The target was a bacterial putative toxin-antitoxin system toxin component of the PIN family.

Target sequence: MRAVADTDVYIFALNFGGTSEEILGLGRARTIQLFISPSILEEIEEVLLRKFYWSARNIREATTAIQELAQLIHPREAIHLITEDEPDNRILECAVEANADCVITGDRHLRQLKTFRGIPIVNSREFIGAYGARDLGG

Starting binder sequence: MKIILDEDKTIEDLSKEELNEVVKSTKEYVDEKLPTEEEIEDYDSEGIRLVKNDPEAFAEFLKKRSFINSLLRR

A model of the two together, with the target as the first chain:
């Protein structure tokens, strides 16, 4: 399973736990293959700094750890499908470059697409329900 | 300002004013991303429910939570 999680999955896992944390745990265990791009990492850094007040040191530790549980890739195609929230396009770009089997996001604009180029778009609860920690062996 | 959280300065080290600002900023982020109860339920997170519904209880949740959670530790 090749998956791209949006910025919010990382932010929610780091700050709140829940299903987002479970998903990142699946990536760490290599039960799923998570992919991430420099643009997504930059968005994570900006949110942690500006909204959650993390130090640069702790942000570097977090992004280093994230790159241990997700593979860094560099999208080649620019996508401008979502006009209302440009960062959503960075998620789609990563998913295309990764040949992802799904996109994991709670974002309404992305979720409204249902699929993008044959790639299903699901939220964290739906992902866990289909592939969850309880069902990983089967 | 200005609030900077790391391993050497945690939620427990914040003044009441600083803690209120962290909670407010966190709630604003969650409110923007998850405006409905249905969206909150989709993440199935005690922390998200608390910050939306009971910010004072969320402050206690933050005090008990490691600044960098277990997914980042080896």
């Amino acid at each position: 399973m090749r998956a791209v999680a949006d910025t919010d999955v990382y932010i929610f896992a780091l700050n709140f736990g829940g299903t987002s944390e479970e998903i990142l745990g699946l990536g760490r265990a290599r039960t799923i293959q998570l992919f991430i791009s420099p643009s997504i990492l930059e968005e994570i850094e900006e949110v942690l700094l500006r909204k959650f007040y993390w130090s640069a040191r702790n942000i570097r530790e977090a992004t280093t750890a994230i790159q241990e549980l997700a593979q860094l890739i560099h999208p080649r195609e620019a996508i401008h499908l979502i006009t209302e929230d440009e960062p959503d396009n960075r998620i789609l770009e990563c998913a295309v470059e990764a040949n992802a089997d799904c996109v994991i996001t709670g974002d309404r604009h992305l979720r409204q697409l249902k699929t993008f180029r044959g790639i299903p778009i699901v939220n964290s609860r739906e992902f866990i329900g289909a592939y969850g920690a309880r069902d990983l062996g089967g | 300002m200005k609030i900077i959280l790391d391993e050497d300065k945690t939620i427990e080290d914040l003044s009441k004013e600083e803690l209120n600002e962290v909670v407010k900023s966190t709630k604003e982020y969650v409110d923007e991303k998850l405006p409905t109860e249905e969206e909150i339920e989709d993440y199935d997170s005690e922390g998200i429910r608390l910050v939306k519904n009971d910010p004072e209880a969320f402050a206690e949740f933050l005090k008990k939570r490691s600044f960098i959670n277990s997914l980042l530790r080896r």

Every structure and binding outcome here was computed, and none was measured.

## Round 1

E7D/S45E/R65Q was predicted to be about equivalent to the starting design, which remained the current lead. In the binder's fourth helix, Gln65 gave up arginine's hydrogen bonds to the backbone of target Ala13 and Asn15, and loop residue 45 lost its bond to target Phe16. Binder Asp7 gained a salt bridge with target Arg57, possibly compensating.

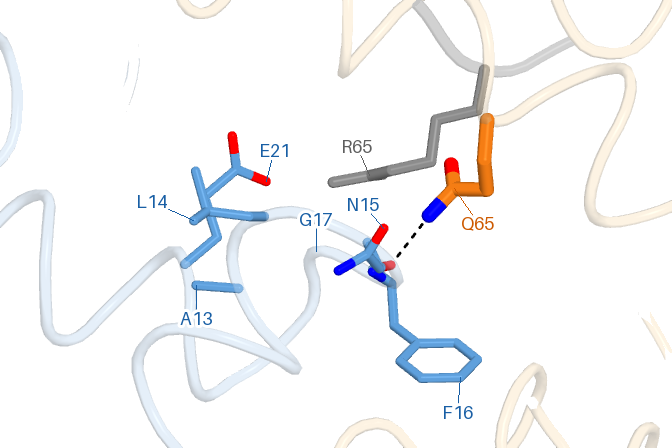
R65Q near target Ala13, Asn15 and Phe16, with the old side chain gray, the new one orange and target residues blue. In every panel, a dashed line is a polar contact in that particular model; the text counts only contacts that most of the models share.

## Round 2

Assessed next, I3V/T26A outperformed the current lead in prediction and replaced it. Both smaller side chains kept their partners: loop residue Val3 lay against target Tyr53, and first-helix Ala26 against target Phe16 and Phe52. Binder Gly47 and Val51 also gained contacts with Phe16. Removing threonine's hydroxyl may have suited these aromatic surroundings, but neither substitution was tested alone.

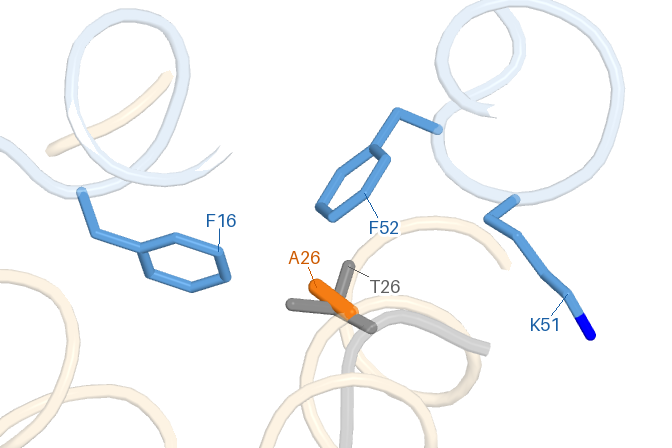
T26A beside target Phe16, Lys51 and Phe52.

## Round 3

The D42H/S45T/R65L variant's predicted affinity decreased. His42, in the binder's second helix, lacked aspartate's salt bridge to target Arg125. Leu65 touched target Phe16 but could not reproduce arginine's backbone hydrogen bonds or its salt bridge to target Glu21. Thr45 lost serine's bond to the Phe16 backbone. Together, these polar losses probably explained the decline.

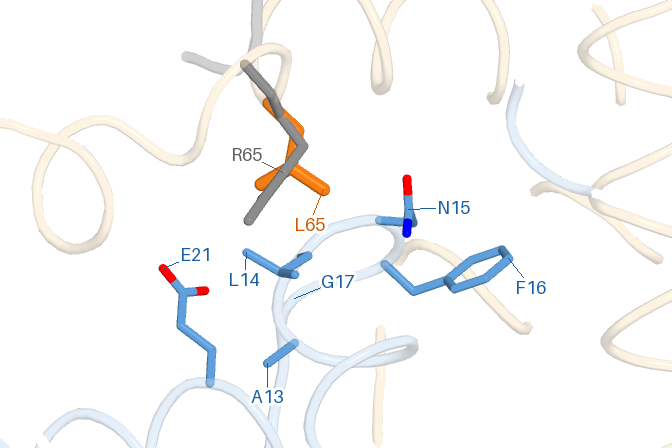
R65L near target Ala13, Leu14, Phe16 and Glu21.

## Round 4

For L34I/D42N, binding was expected to hold, and the current lead stayed. Binder loop residue 34 still rested on target Phe12. Neutral Asn42 touched target Asn123 but lost both the hydrogen bond to it and the salt bridge to target Arg125, suggesting that neither was essential.

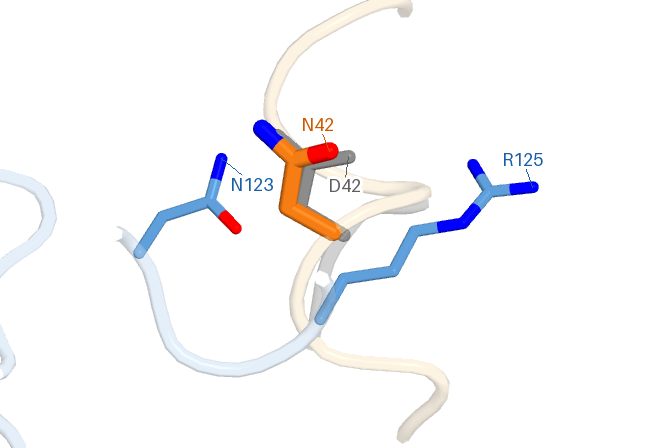
D42N beside target Asn123 and Arg125.

## Round 5

Carrying L5M/P35K/D42Y, the binder was predicted to attach more firmly, and it became the current lead. Loop residue Met5 added target Ser55 to leucine's contact with Tyr53, while Lys35 gave up proline's contact with target Arg108. Tyr42 spread across target Gly106, Arg111 and Asn123 and hydrogen-bonded to Arg111, and binder Glu41 took over the salt bridge to target Arg125. No single substitution could be credited.

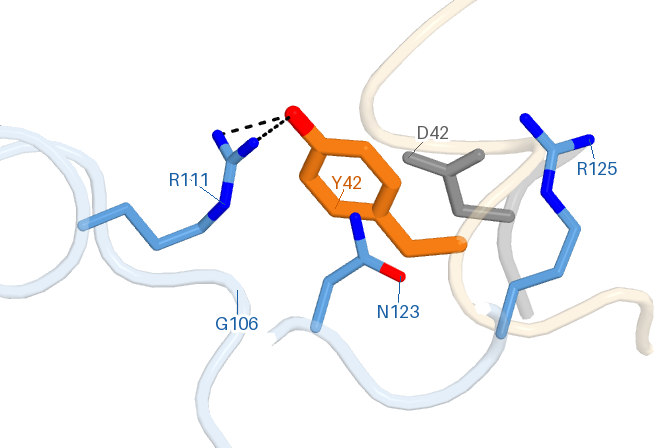
D42Y among target Gly106, Arg111, Asn123 and Arg125.

## Round 6

By prediction, E7S/V30D probably left the binder holding the target far less tightly. Ser7 lost glutamate's salt bridge to target Arg60 and its hydrogen bonds to Ser55 and Arg57. In the first helix, Val30 had rested on target Phe16, which Asp30 hardly reached. A carboxylate facing an aromatic patch is costly to strip of water, making V30D a plausible but unproven cause.

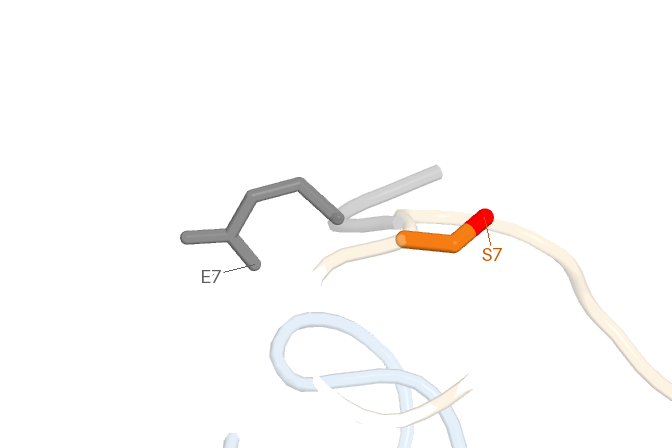
E7S, with the old binder superimposed on the new pose and no target residue close enough to draw.

## Round 7

D8N/Y42D/R49Y was computed to be roughly equivalent to the current lead, which was retained. Binder Asn8 lost its loop's salt bridge to target Arg57, and third-helix residue 49 made no lasting contact in either form. Asp42 traded tyrosine's broad contact for a salt bridge to target Arg125, apparently an even exchange.

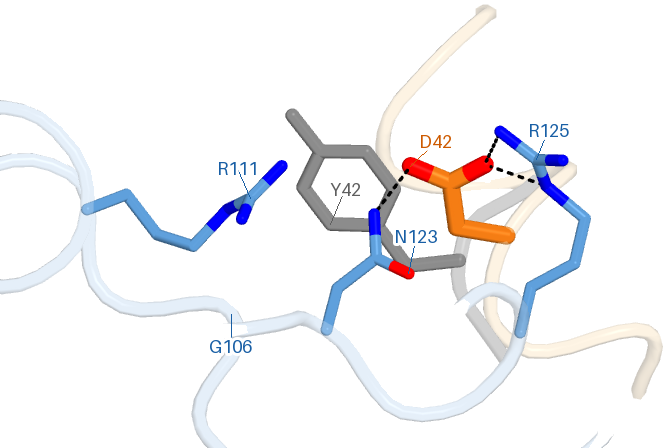
Y42D near target Gly106, Arg111, Asn123 and Arg125.

## Round 8

On assessment, D8N/E41K/F58Y was predicted to perform like the current lead and was not carried forward. Binder positions 8 and 41 lost their salt bridges to target Arg57 and Arg125. Fourth-helix Tyr58 kept a ring against target Phe16 and added a hydrogen bond to the Asn15 backbone. Either the bridges mattered little or that bond offset them.

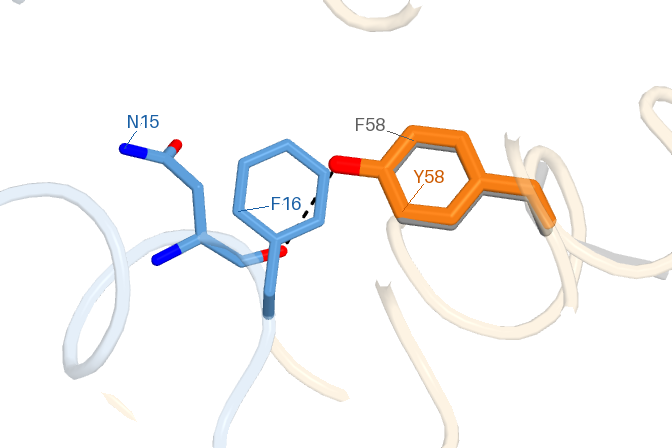
F58Y beside target Asn15 and Phe16.

## Round 9

The E21V/E41I variant's modelled affinity fell. The binder's first-helix Val21 still touched target Tyr53, but Ile41 lost the salt bridge to target Arg125, and binder Tyr42 lost its hydrogen bond to Arg111. Since Lys41 had been tolerated, the missing bridge alone seemed insufficient as an explanation. Both new residues branch close to the backbone, which may have strained their helices.

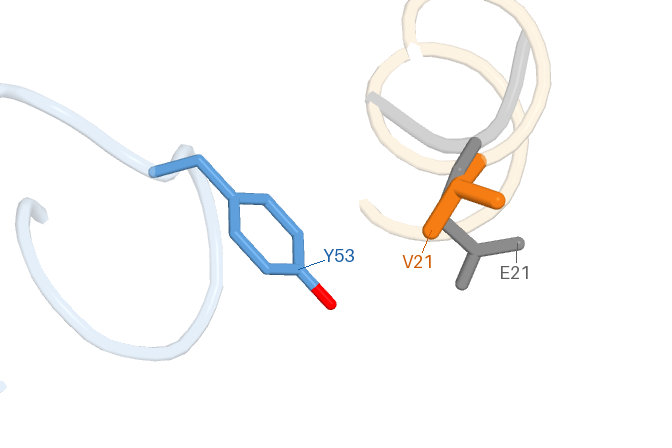
E21V beside target Tyr53.

## Round 10

For Y42D/F58Y, binding was expected to stay level, leaving the current lead in place. Binder Asp42 again paired with target Arg125 while releasing Gly106 and Arg111. Binder Tyr58 again bonded to the backbone of target Asn15, with no evident net benefit.

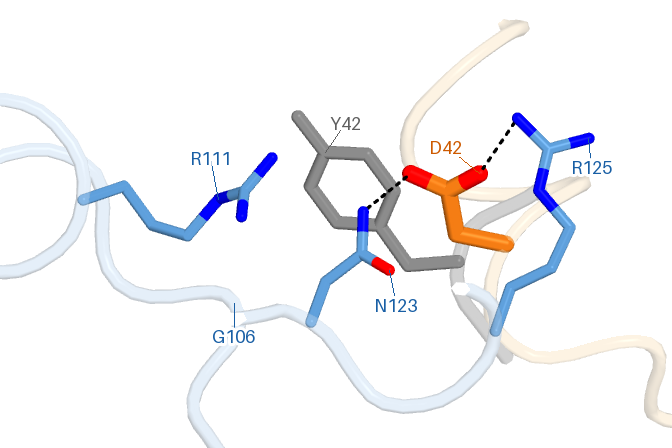
Y42D with target Gly106, Arg111, Asn123 and Arg125.

## Round 11

With V22T/D44A/F58M, the binder was predicted to attach less firmly. First-helix Thr22 still touched target Tyr53, Met58 still touched target Phe16, and loop residue 44 remained marginal. Elsewhere, binder Tyr29 lost target Ile11, and binder Gly47 lost its backbone bond to Phe16. Methionine may have fitted Phe16 less well than either aromatic ring, though the contacts did not identify a cause.

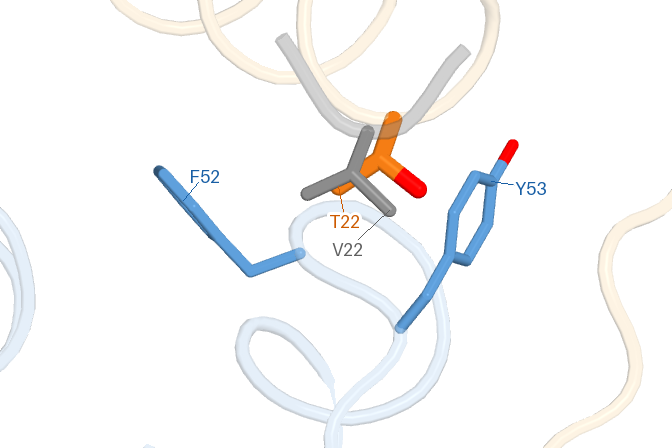
V22T near target Phe52 and Tyr53.

## Round 12

Y43V/R73Q probably loosened binding, according to the prediction. Tyr43, in the binder's second helix, had lain against target Phe12 and Ser124 while its backbone bonded to Thr19. Valine kept none of this, and binder Leu34 also lost Phe12. Near the binder's C-terminus, Gln73 gained a backbone hydrogen bond to target Arg28, so losing the large ring seemed the likelier cause.

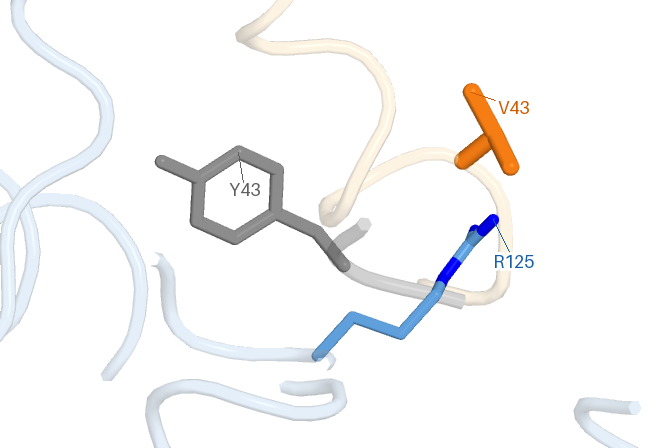
Y43V near target Arg125, with the old binder superimposed on the new pose.

## Round 13

E12N/Y42D came out about equal to the current lead in predicted binding and was set aside. Binder loop residue 12 had no stable target contact before or after, making this nearly a direct test of position 42. Aspartate, bonded to target Asn123 and Arg125, appeared as suitable as tyrosine. This suggested that round 5 owed its gain to more than D42Y.

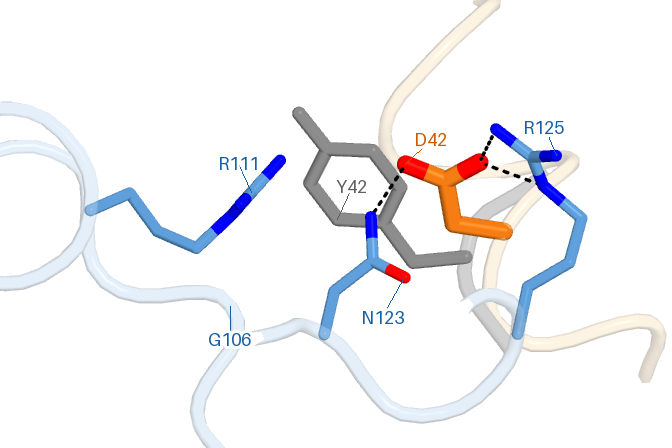
Y42D facing target Gly106, Arg111, Asn123 and Arg125.

## Round 14

Assessed together, D8N/Y42D/F58Y matched the current lead in prediction without displacing it. The substitutions repeated their earlier behavior: binder Asn8 released target Arg57, Asp42 paired with target Arg125, and Tyr58 bonded to target Asn15. These positions seemed to tolerate the changes even in combination.

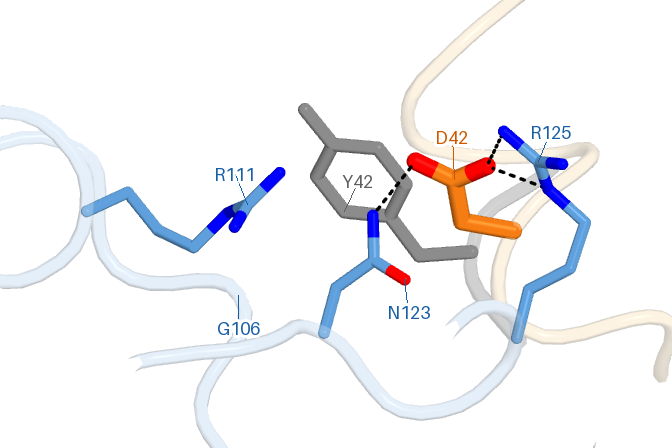
Y42D alongside target Gly106, Arg111, Asn123 and Arg125.

## Round 15

The L34W/E41G/Y42M variant's computed affinity dropped. Despite its size, binder Trp34 lost leucine's contact with target Phe12. Gly41 had no side chain to pair with target Arg125, and Met42 kept only a contact with target Asn123. Binder Tyr43 lost contacts too, suggesting that glycine's flexibility or the missing polar groups had unsettled the second helix.

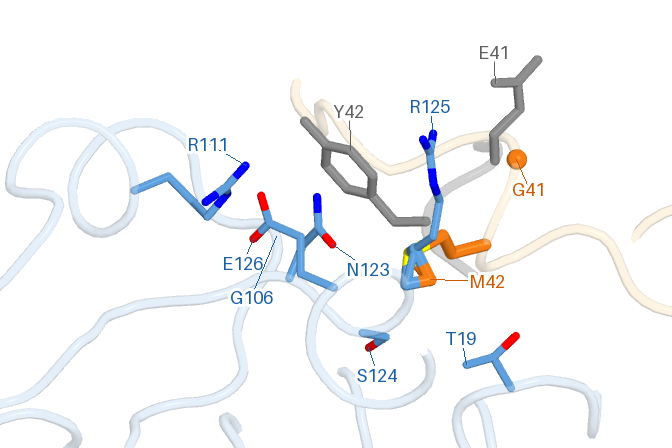
Y42M and E41G near target Thr19, Arg111, Asn123 and Arg125.

## Round 16

For E41K/Y42D, binding was expected to hold, so the current lead remained. Binder Lys41 made no lasting target contact, but Asp42 supplied the salt bridge to target Arg125. That arginine could evidently accept an acidic partner from either position.

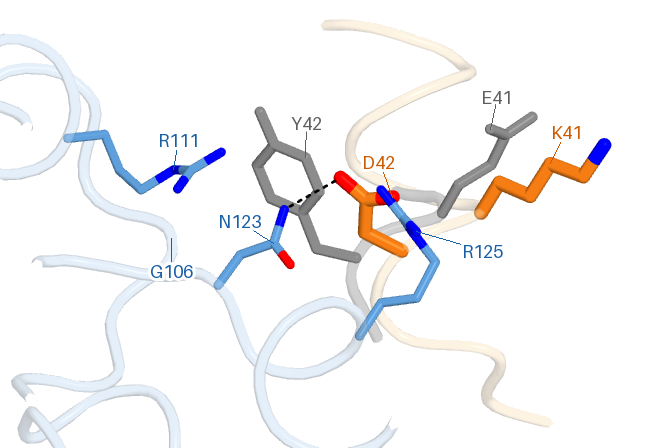
Y42D and E41K near target Gly106, Arg111, Asn123 and Arg125.

## Round 17

Carrying M5I/L34I/D44T, the binder was predicted to hold on less firmly. Binder Ile5 kept target Tyr53 and Ser55, and Ile34 kept target Phe12. Thr44 gained backbone hydrogen bonds to target Thr19, while binder Tyr42 lost one. The contacts did not explain the decline, although the earlier tolerance of L34I pointed toward position 5 or 44.

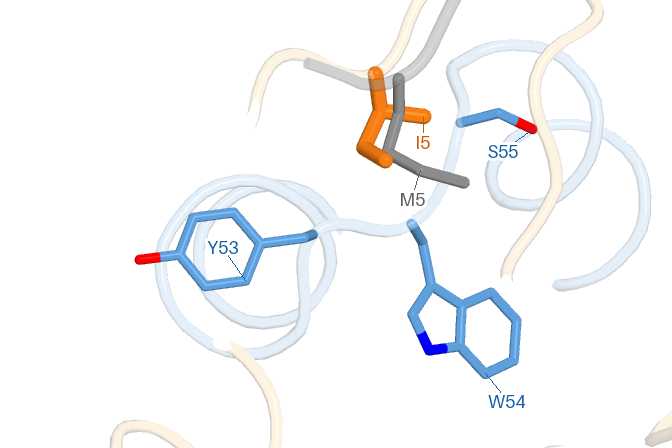
M5I beside target Tyr53, Trp54 and Ser55.

## Round 18

E7L/V22I probably left predicted binding just as tight, and it was not adopted. Binder Leu7 exchanged glutamate's polar contacts for packing against target Trp54 and Asn58, while Ile22 only grazed target Tyr53. Binder Met5 switched to backbone bonds with Tyr53 and Ser55. Position 7 thus seemed not to need a charge, adding to the suspicion of V30D in round 6.

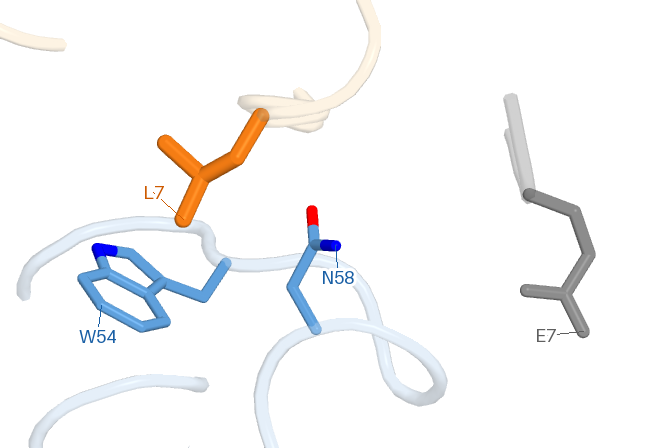
E7L near target Trp54 and Asn58, with the old binder superimposed on the new pose.

## Round 19

S70Q/L72M was predicted to be about equivalent to the current lead, which was kept. At the end of the binder's fourth helix, position 70 lost its backbone hydrogen bond to target Arg28, and position 72 lost contact with target Leu14. Neither interaction appeared to contribute much.

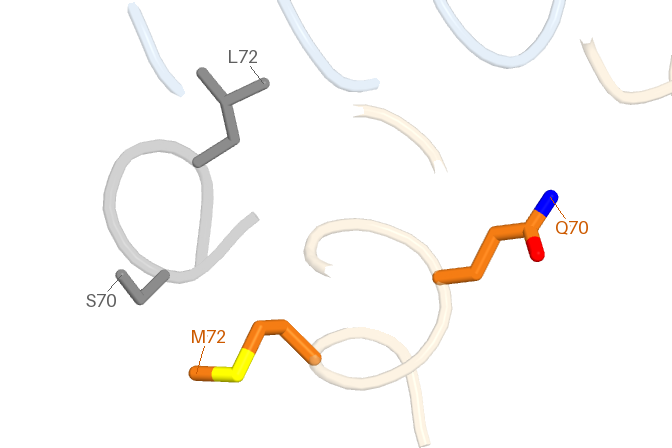
L72M and S70Q, with the old binder superimposed on the new pose and no target residue close enough to draw.

## What the predictions favored

The best design came from round 5 and carried I3V/L5M/T26A/P35K/D42Y. It was predicted to bind far better than the starting design, with a confidently modelled interface.

Final binder sequence: MKVIMDEDKTIEDLSKEELNEVVKSAKEYVDEKLKTEEEIEYYDSEGIRLVKNDPEAFAEFLKKRSFINSLLRR

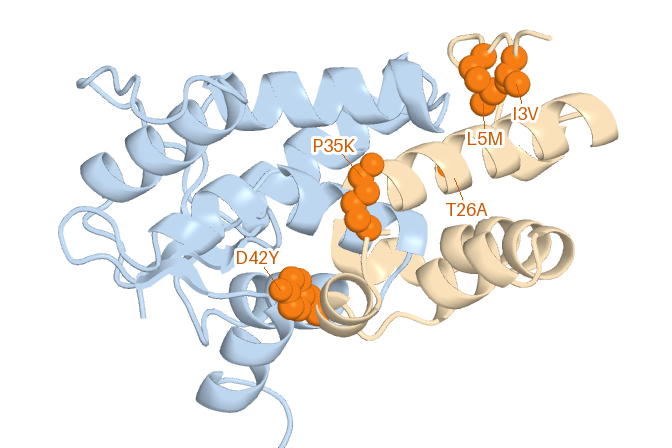
The whole final complex, with the target pale blue, the binder pale orange and the side chains that differ from the start as orange spheres.

The predictions favored nonpolar cover for the target's aromatic residues. Target Phe16 was surrounded by binder Ala26, Val30, Ile48, Val51, Phe58 and Phe61, and target Phe12 by Tyr29, Leu34 and Tyr43. Binder Tyr29, never substituted, also reached target Asp8, Ile11, Val47, Lys51 and Phe52. Target Tyr53 was covered by binder Val3, Met5, Glu21 and Val22. The favored binder side chains were small at 26, aliphatic at 30 and 34, and aromatic at 43 and 58, with valine at 3 and methionine at 5.

Polar contacts were more interchangeable. Binder position 42 accepted tyrosine, aspartate or asparagine against target Asn123, and position 65 accepted arginine or glutamine. Individual salt bridges from binder positions 7, 8 and 41 could be lost with little predicted cost.

Above all, the predictions argued against a charge at binder position 30, facing target Phe16. They also disfavored shrinking Tyr43, placing isoleucine or glycine at 41, methionine at 42 or 58, or leucine at 65, and replacing Asp44. Each of these warnings came from a combination of substitutions, so none established the effect of one residue alone.